Engineer: The target is the sulfur carrier subunit of molybdopterin synthase from Bacteroidota, possibly just one domain of it.

Its sequence is: MAVIKYFGAVAEITQCTEEHIEVKNETLSDILEQLFKKYELQQLPIHIALNANLVSIEAETAIANTDEIALLPPFAGG

The starting design, an 81-residue minibinder, is: MSARERRRQEETILPQVLRHADRWVRRLRAAGGRPLTRREDSMGQTLETYIPILLNSGVARPGQRRALLRFQAAIRAIRAR

Here is the predicted structure of the unmutated complex.
């Protein structure tokens, strides 16, 4: 199963630090759209990392059940 | 995302991570061996996640790369106590 990890302010919104999902034919953007709807994250300026590489929220990269996706908060000034 | 845009993000994030890691490590070393608060542990975990991303990207100059590695080790040690 693919793992999704939430950090800092993102984890405060989701109220969990990680989830496991079974991926069949989804892209990164498909998965993120589902998560953003579920947790109402659409306006949060987050960074997305796929296997420790920064990627676009709109990336159409196919996700495998071995992948790790990190939703990271920005460093706010202050 | 283009390679140019990715590099701009990495160049923006690198100094932020270096600054926040330095501040976090100094603060927690000065605090002695007490347990971390939830907020302190959360920031440490966030920094530990960003550091490999920056190391993998190649954005850090040699001195900055050495600092990231030192911070990574220090953060792991502090979070483990």
């Amino acid at each position: 199963m693919a793992v999704i990890k939430y950090f800092g302010a993102v984890a405060e919104i989701t109220q969990c630090t990680e989830e496991h999902i079974e991926v069949k034919n989804e892209t990164l953007s498909d998965i993120l759209e589902q998560l953003f709807k579920k947790y109402e994250l659409q306006q949060l300026p987050i960074h997305i990392a796929l296997n420790a590489n920064l990627v676009s929220i709109e990336a159409e990269t196919a996700i495998a059940n071995t992948d790790e996706i990190a939703l990271l908060p920005p460093f706010a000034g202050g | 995302m283009s390679a140019r845009e990715r590099r701009r993000q990495e160049e923006t994030i690198l100094p932020q991570v270096l600054r926040h890691a330095d501040r976090w490590v100094r603060r927690l070393r000065a605090a002695g061996g007490r347990p971390l608060t939830r907020r302190e542990d959360s920031m440490g975990q966030t920094l530990e996640t960003y550091i490999p991303i920056l190391l993998n990207s190649g954005v850090a100059r040699p001195g900055q790369r050495r600092a990231l590695l030192r911070f990574q080790a220090a953060i792991r040690a502090i979070r483990a106590r």

Where does the binder sit?

Analyst: The site combines the target's strand residues F7, H47, A49 and L72 with loops at G8, N51 to S56 and P73 to G78. The binder's first two helices cover it, and both meet target F75. All structures and effects on binding described here come from computation rather than measurement.

Engineer: Call the best design so far the reference. What do the replacements I13L, H20E and M43E do to it? In helix 1, I13 touches target H47 and H20 touches target F75, as does M43 in helix 2.

Analyst: Predicted binding is essentially unchanged, so the start remains the reference. L13 reaches target F75 as well as H47, E20 still meets F75, and E43 has no lasting contact. The effects may be small or may cancel.

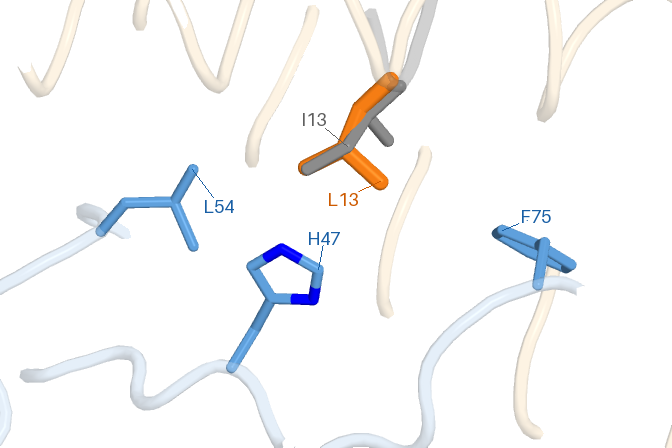
I13L with target H47, L54 and F75, showing the old side chain in gray, the new in orange and target residues in blue. Dashes in these pictures mark polar contacts in a single prediction; some don't hold up in repeat predictions, and the text doesn't count them.

Engineer: What about R8L with L47I? R8 in helix 1 has no stable target contact, while L47 in helix 2 rests on target F75.

Analyst: The pair is expected to help, and this design becomes the reference. L8 grazes target H47 and I47 keeps F75. Binder Y50 gains contact with H47, while binder M1 leaves target V55 and S56. More nonpolar surface around H47 may be useful, but neither replacement can be credited alone.

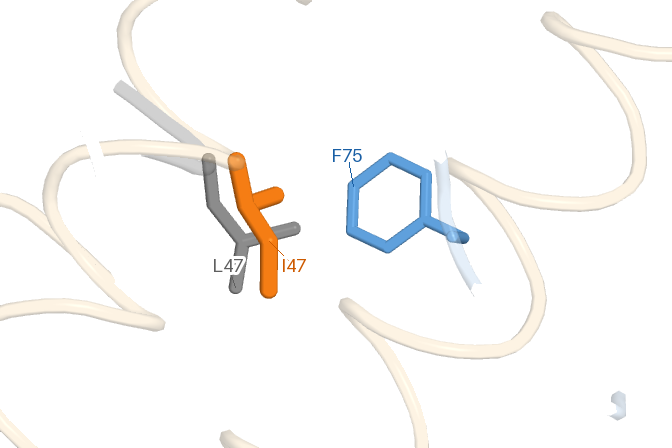
L47I beside target F75.

Engineer: N56 in helix 2 hydrogen-bonds to the backbone of target A52. How does N56H fare?

Analyst: Predicted binding is reduced, so N56 stays. Histidine only brushes target A52 and N53, and the hydrogen bond disappears, though binder L8 settles against target H47. The bulkier ring probably cannot reproduce the geometry of the small amide.

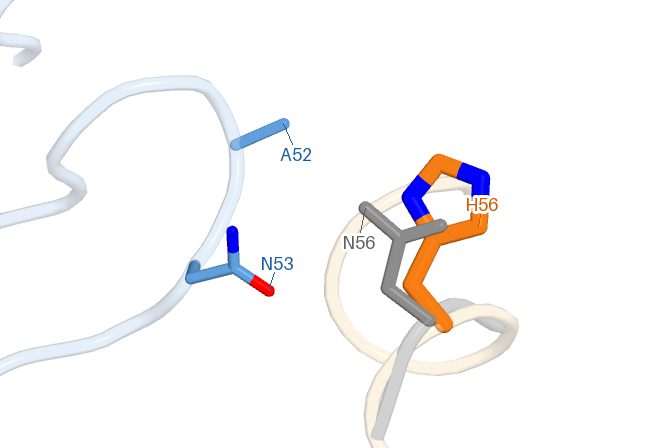
N56H with target A52 and N53.

Engineer: And Q9L, where the helix 1 glutamine lies against target L54?

Analyst: It is expected to hurt and is set aside. Leucine keeps that contact, and binder E5 and L8 gain contacts with target L54 and H47, respectively. However, binder I13 and Y50 lose H47, and binder M43 loses target F75. Pairing two leucines looks sensible locally, but in this setting it may shift the rest of the interface.

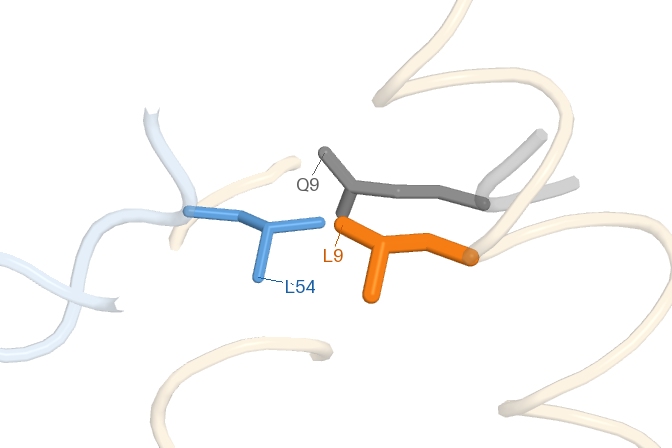
Q9L beside target L54.

Engineer: Y50 in helix 2 touches target H47, L72 and F75 and hydrogen-bonds to the backbone of P73. What happens with Y50I?

Analyst: It is predicted to be severely damaging, and Y50 stays. The binder can no longer be placed with confidence, so its new contacts are unknown. A short, branched side chain presumably cannot supply the reach of the ring or the bond from its hydroxyl.

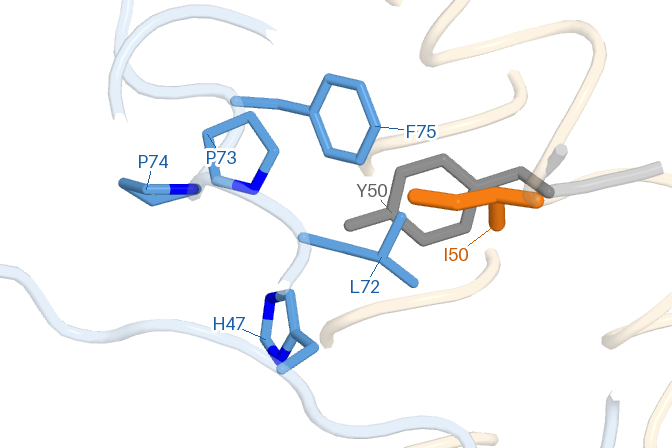
Y50I with target H47, L72, P73, P74 and F75.

Engineer: R23 in helix 1 makes no persistent contact with the target. What does R23E do?

Analyst: It is expected to reduce affinity sharply, so R23 is retained. Glutamate makes no persistent contact either. Elsewhere, binder I13 loses target H47 and binder H20 and M43 lose F75, while binder E5 gains target V55 and S56 and binder L8 gains H47. Direct contacts do not explain this result; reversing the charge might alter electrostatics or helix placement.

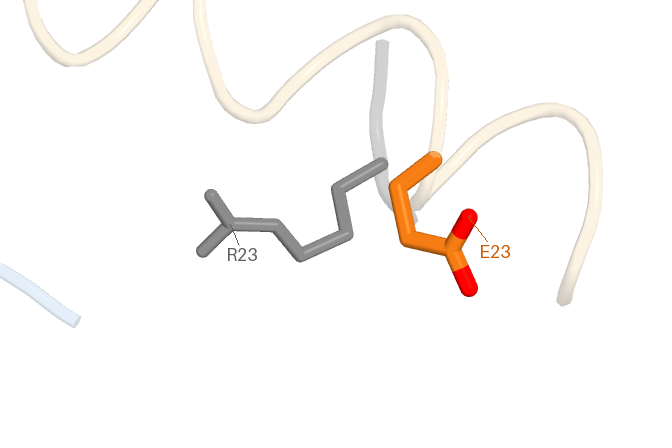
R23E, with the old binder laid onto the new pose and no target residue close enough to draw.

Engineer: Q16 and V17 in helix 1 both lean on target F75. Suppose the design has Q16L and V17A.

Analyst: Predicted binding is greatly reduced, and neither is kept. Both new residues still touch F75, but binder M43 loses it and binder Y50 loses target H47. Alanine may leave a gap beside the ring, or leucine may fit poorly; their effects cannot be separated.

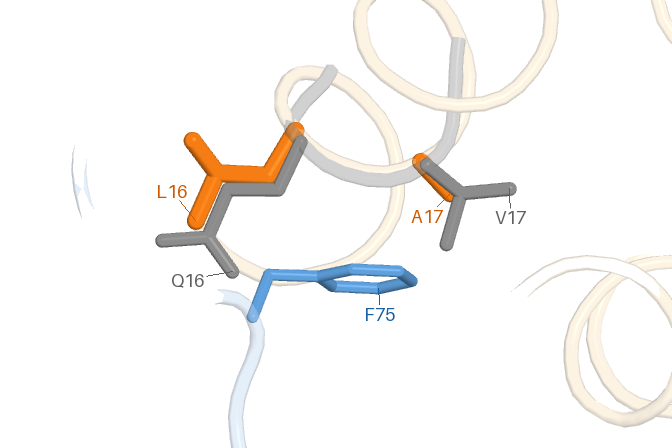
Q16L and V17A around target F75.

Engineer: Q45 in helix 2 sits against target F7. How about Q45A?

Analyst: That is predicted to be advantageous, and A45 enters the reference. Alanine still touches F7, so the contacts offer no clear explanation. It favors helices and has no flexible chain to immobilize, which may make the same contact less costly.

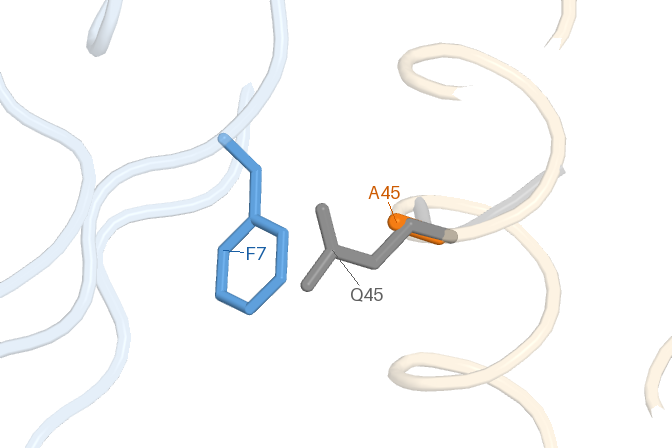
Q45A beside target F7.

Engineer: With A45 present, what does N56H do? The asparagine still bonds to the backbone of target A52.

Analyst: It is expected to hurt badly, so the reference stands. Histidine loses the bond and only skims A52. The same loss in two backgrounds suggests that this stretch of target backbone needs a precisely placed polar partner.

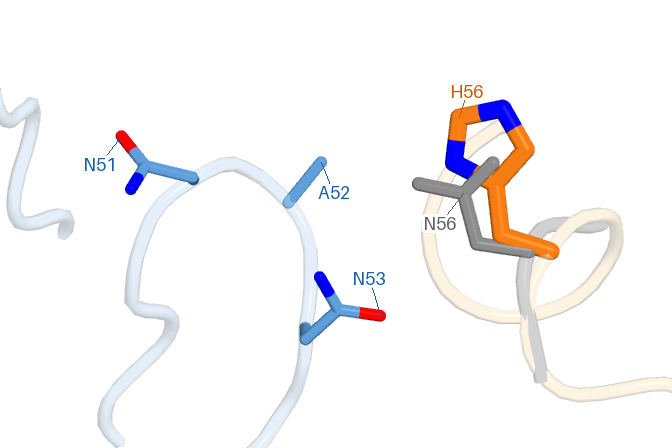
N56H with target N51, A52 and N53.

Engineer: What about Y50M, given the tyrosine's contacts with target H47, L72 and F75 and its bond to P73?

Analyst: Predicted binding is much reduced, and tyrosine remains. Methionine preserves the contacts with L72 and F75 but loses H47 and the backbone bond. Nonpolar contact alone appears to be insufficient here.

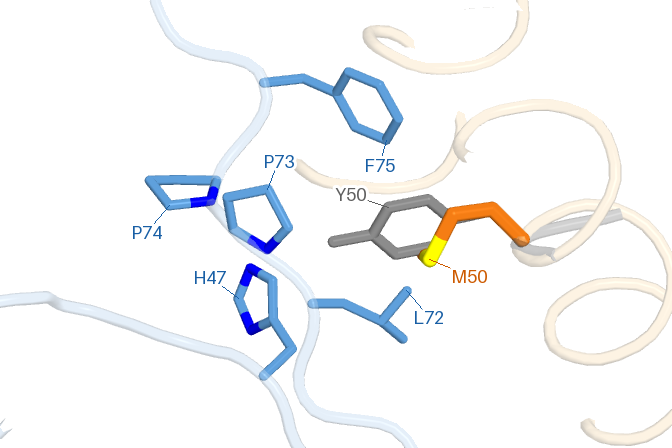
Y50M with target H47, L72, P73, P74 and F75.

Engineer: T49 in helix 2 meets target F7 and L72. What follows from T49A?

Analyst: It is expected to enhance affinity and is carried forward. Binder A49 keeps F7 and gives up L72, so extra contact is not the explanation. Alanine suits a helix better than the branched threonine does, and it may sit more comfortably against the target's aromatic ring.

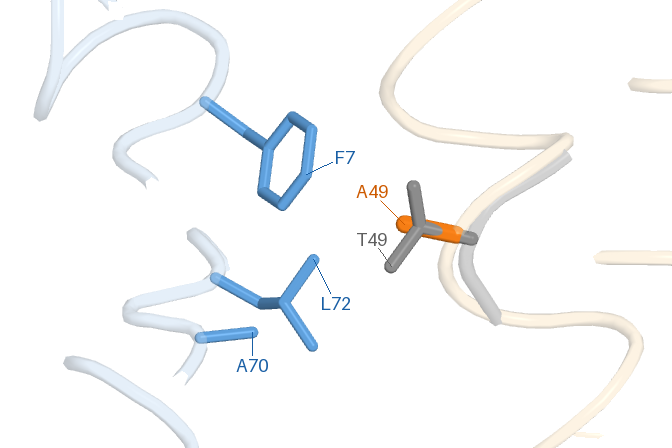
T49A with target F7, A70 and L72.

Engineer: I53 in helix 2 nestles against target A49, A52 and L54. And I53V?

Analyst: The replacement is predicted to be tolerated, with no clear gain, so I53 stays. Valine, one carbon smaller, loses target A49 but holds A52 and L54. Those nonpolar contacts are apparently enough.

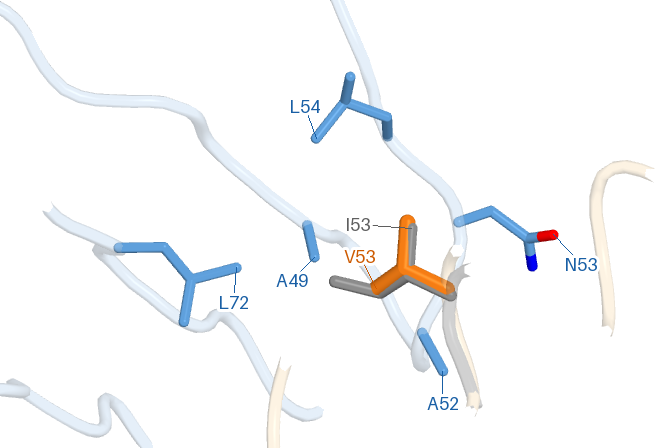
I53V with target A49, A52, N53, L54 and L72.

Engineer: Consider E5I, Q9L and I13Q together in helix 1. E5 bonds to the backbone of target S56, Q9 touches target L54, and I13 touches target H47.

Analyst: Predicted binding is improved, and all three join the reference. I5 covers target L54 and V55, and L9 also meets L54. Q13 touches target H47 and F75 and bonds to the F75 backbone, while binder Q16 gains target A76. Since Q9L alone is expected to hurt in the earlier background, context seems to matter. I5 and L9 may form a joint nonpolar patch, but no single replacement can take the credit.

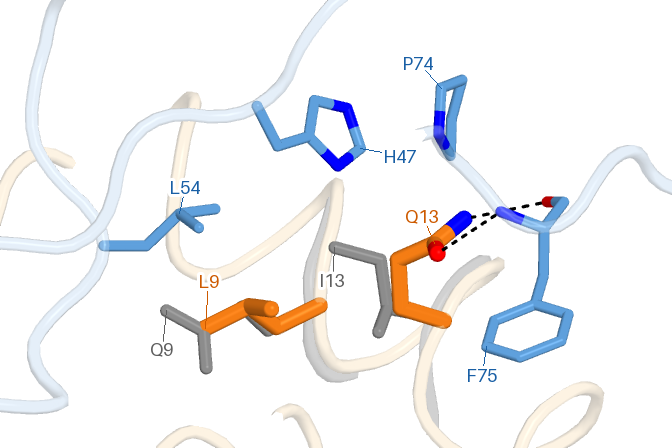
I13Q and Q9L with target H47, L54, P74 and F75.

Engineer: How do Q13V, V17S and Y50L fare? All three old residues touch target F75. Q13 also bonds to its backbone and meets target H47, while Y50 touches target L72 and now bonds to both H47 and P73.

Analyst: The combination is predicted to be damaging and is dropped. V13 merely grazes H47, S17 hardly reaches F75, and L50 keeps L72 and F75 without either hydrogen bond. Binder Q16 loses target A76, and binder T46 loses target F7 and P73. Missing bonds and looser packing probably both contribute.

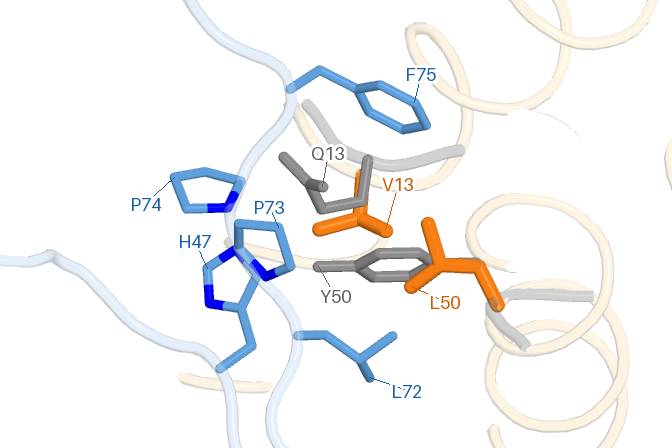
Y50L and Q13V with target H47, L72, P73, P74 and F75.

Engineer: What about Q13I with F71Y? Q13 has those same contacts with target H47 and F75, and F71 in helix 3 has no regular target partner.

Analyst: Predicted binding is about level, so the reference holds. I13 touches only H47, and Y71 stays off the interface. Binder Y50 trades its bond to H47 for simple contact, while binder Q16 and T46 lose target A76 and F7, respectively. Unless Y71 compensates indirectly, the backbone bond from Q13 seems dispensable.

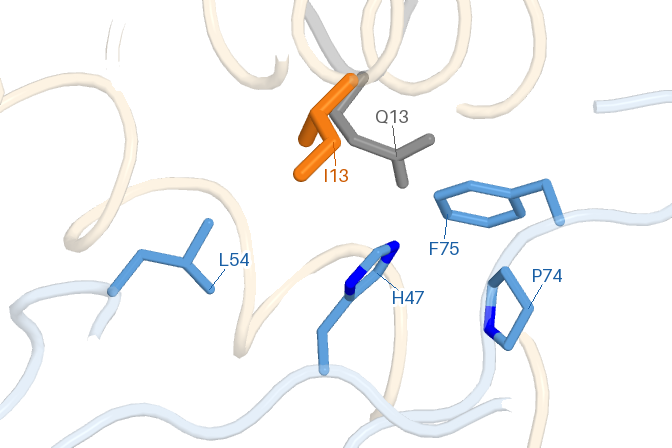
Q13I with target H47, L54, P74 and F75.

Engineer: Take I5L, L9A and I53Q. All three old residues meet target L54, with I5 also on target V55 and I53 on target A49 and A52.

Analyst: This design is expected to reduce affinity substantially and is not adopted. L5 has no lasting contact and A9 only brushes target H47, although Q53 keeps its three neighbors. Binder R6 gains target L54, but binder L8, Q16 and P52 lose target H47, A76 and A52, respectively. Thinning the nonpolar cover on target L54 while adding a polar amide is a plausible cause.

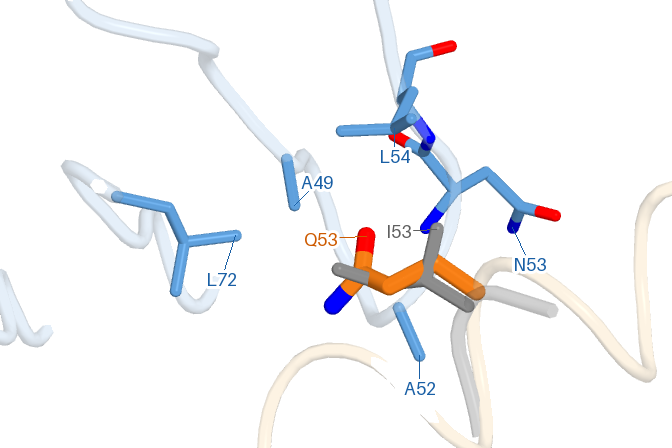
I53Q with target A49, A52, N53, L54 and L72.

Engineer: Binder H20 and M43 both border target F75. What if they become leucines, H20L and M43L?

Analyst: The pair is predicted to be tolerated, leaving the reference as it is. Both leucines maintain contact with F75. Together with the earlier glutamate design, this suggests that the two positions accept varied chemistry.

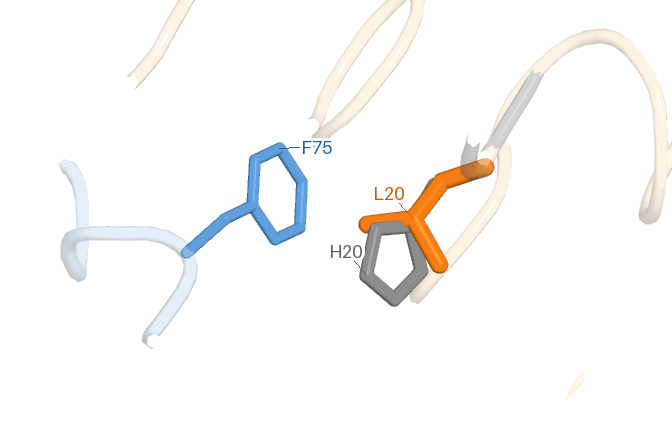
H20L beside target F75.

Engineer: And Q72R, at a helix 3 position with no sustained target contact?

Analyst: Predicted binding is effectively unchanged, and Q72 stays. Arginine finds no partner either, so its charge probably lies too far from the site to matter.

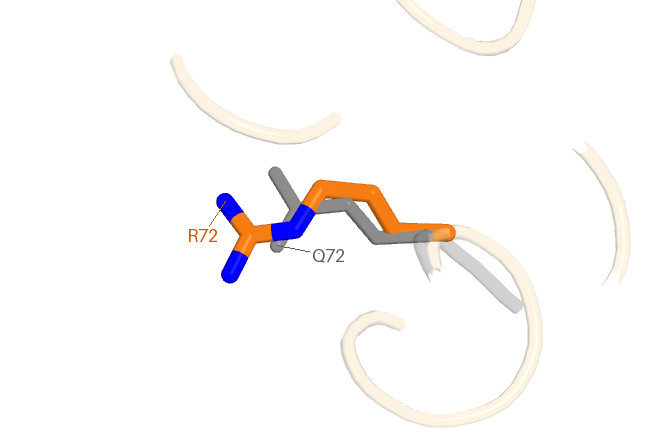
Q72R, with no target residue close enough to draw.

Engineer: What do I5M, V17E and Y50Q do? I5 covers target L54 and V55, and V17 touches target F75. Y50 meets target L72 and F75 and bonds to H47 and P73.

Analyst: They are predicted to be highly damaging together, and none is kept. M5 disengages, E17 bonds to the backbone of target A76 instead of touching F75, and Q50 keeps F75 and the P73 bond but loses H47 and L72. Binder T46 gains a bond to the backbone of target G8, and binder I53 and L54 reach F75. Meanwhile, binder L8 and Q13 lose H47, and binder L9 loses target L54. The new polar bonds apparently cannot make up for the lost packing.

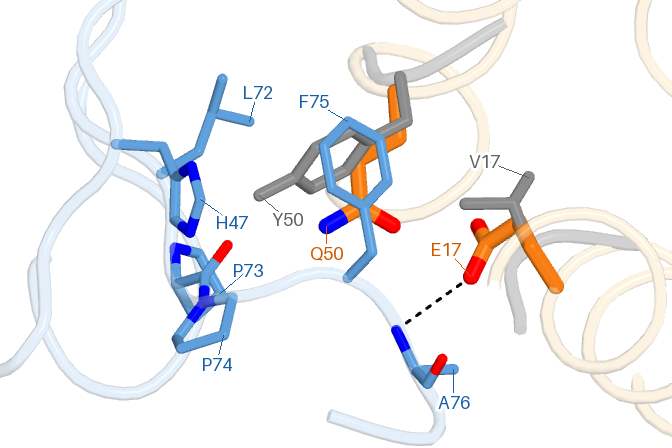
Y50Q and V17E with target H47, L72, P73, P74, F75 and A76.

Engineer: Which design is best overall?

Analyst: The one carrying E5I, R8L, Q9L, I13Q, Q45A, L47I and T49A. Its predicted binding is greatly improved over the start, and its interface is modelled with confidence.

Its sequence is: MSARIRRLLEETQLPQVLRHADRWVRRLRAAGGRPLTRREDSMGATIEAYIPILLNSGVARPGQRRALLRFQAAIRAIRAR

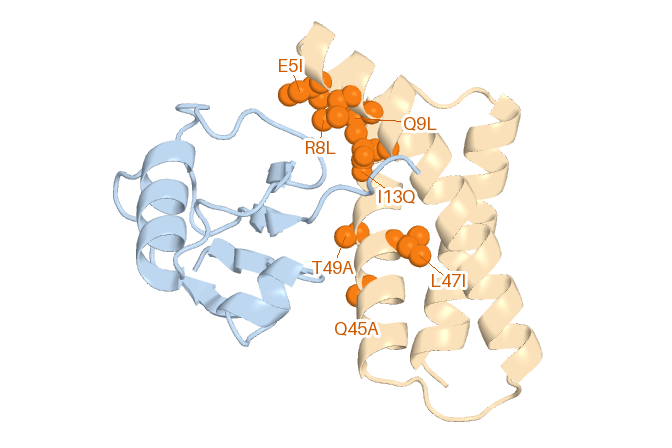
The whole final complex, with the target pale blue, the binder pale orange and side chains that differ from the start as orange spheres.

Engineer: So what does this target want from a binder?

Analyst: The predictions favor tyrosine at binder position 50, with its ring against target L72 and F75 and hydrogen bonds to H47 and the P73 backbone. They also favor asparagine at 56 for the backbone of target A52, and small alanines at 45 and 49 against target F7. Single replacements support each of these choices.

Around target L54, they favor a nonpolar patch of binder I5, L9 and I53, with valine acceptable at 53. Binder L8 meets target H47, while binder Q13, Q16, V17, T46 and I47 surround target F75. The evidence here comes mostly from combined replacements, so individual preferences are less certain, and binder positions 13, 20 and 43 appear to allow some variety.

The predictions argue against replacing Y50, putting histidine at 56, reversing the charge at 23, or introducing L9 on its own. They also disfavor combinations that shrink the nonpolar side chains at 9 or 17, or put polar ones at 17 or 53.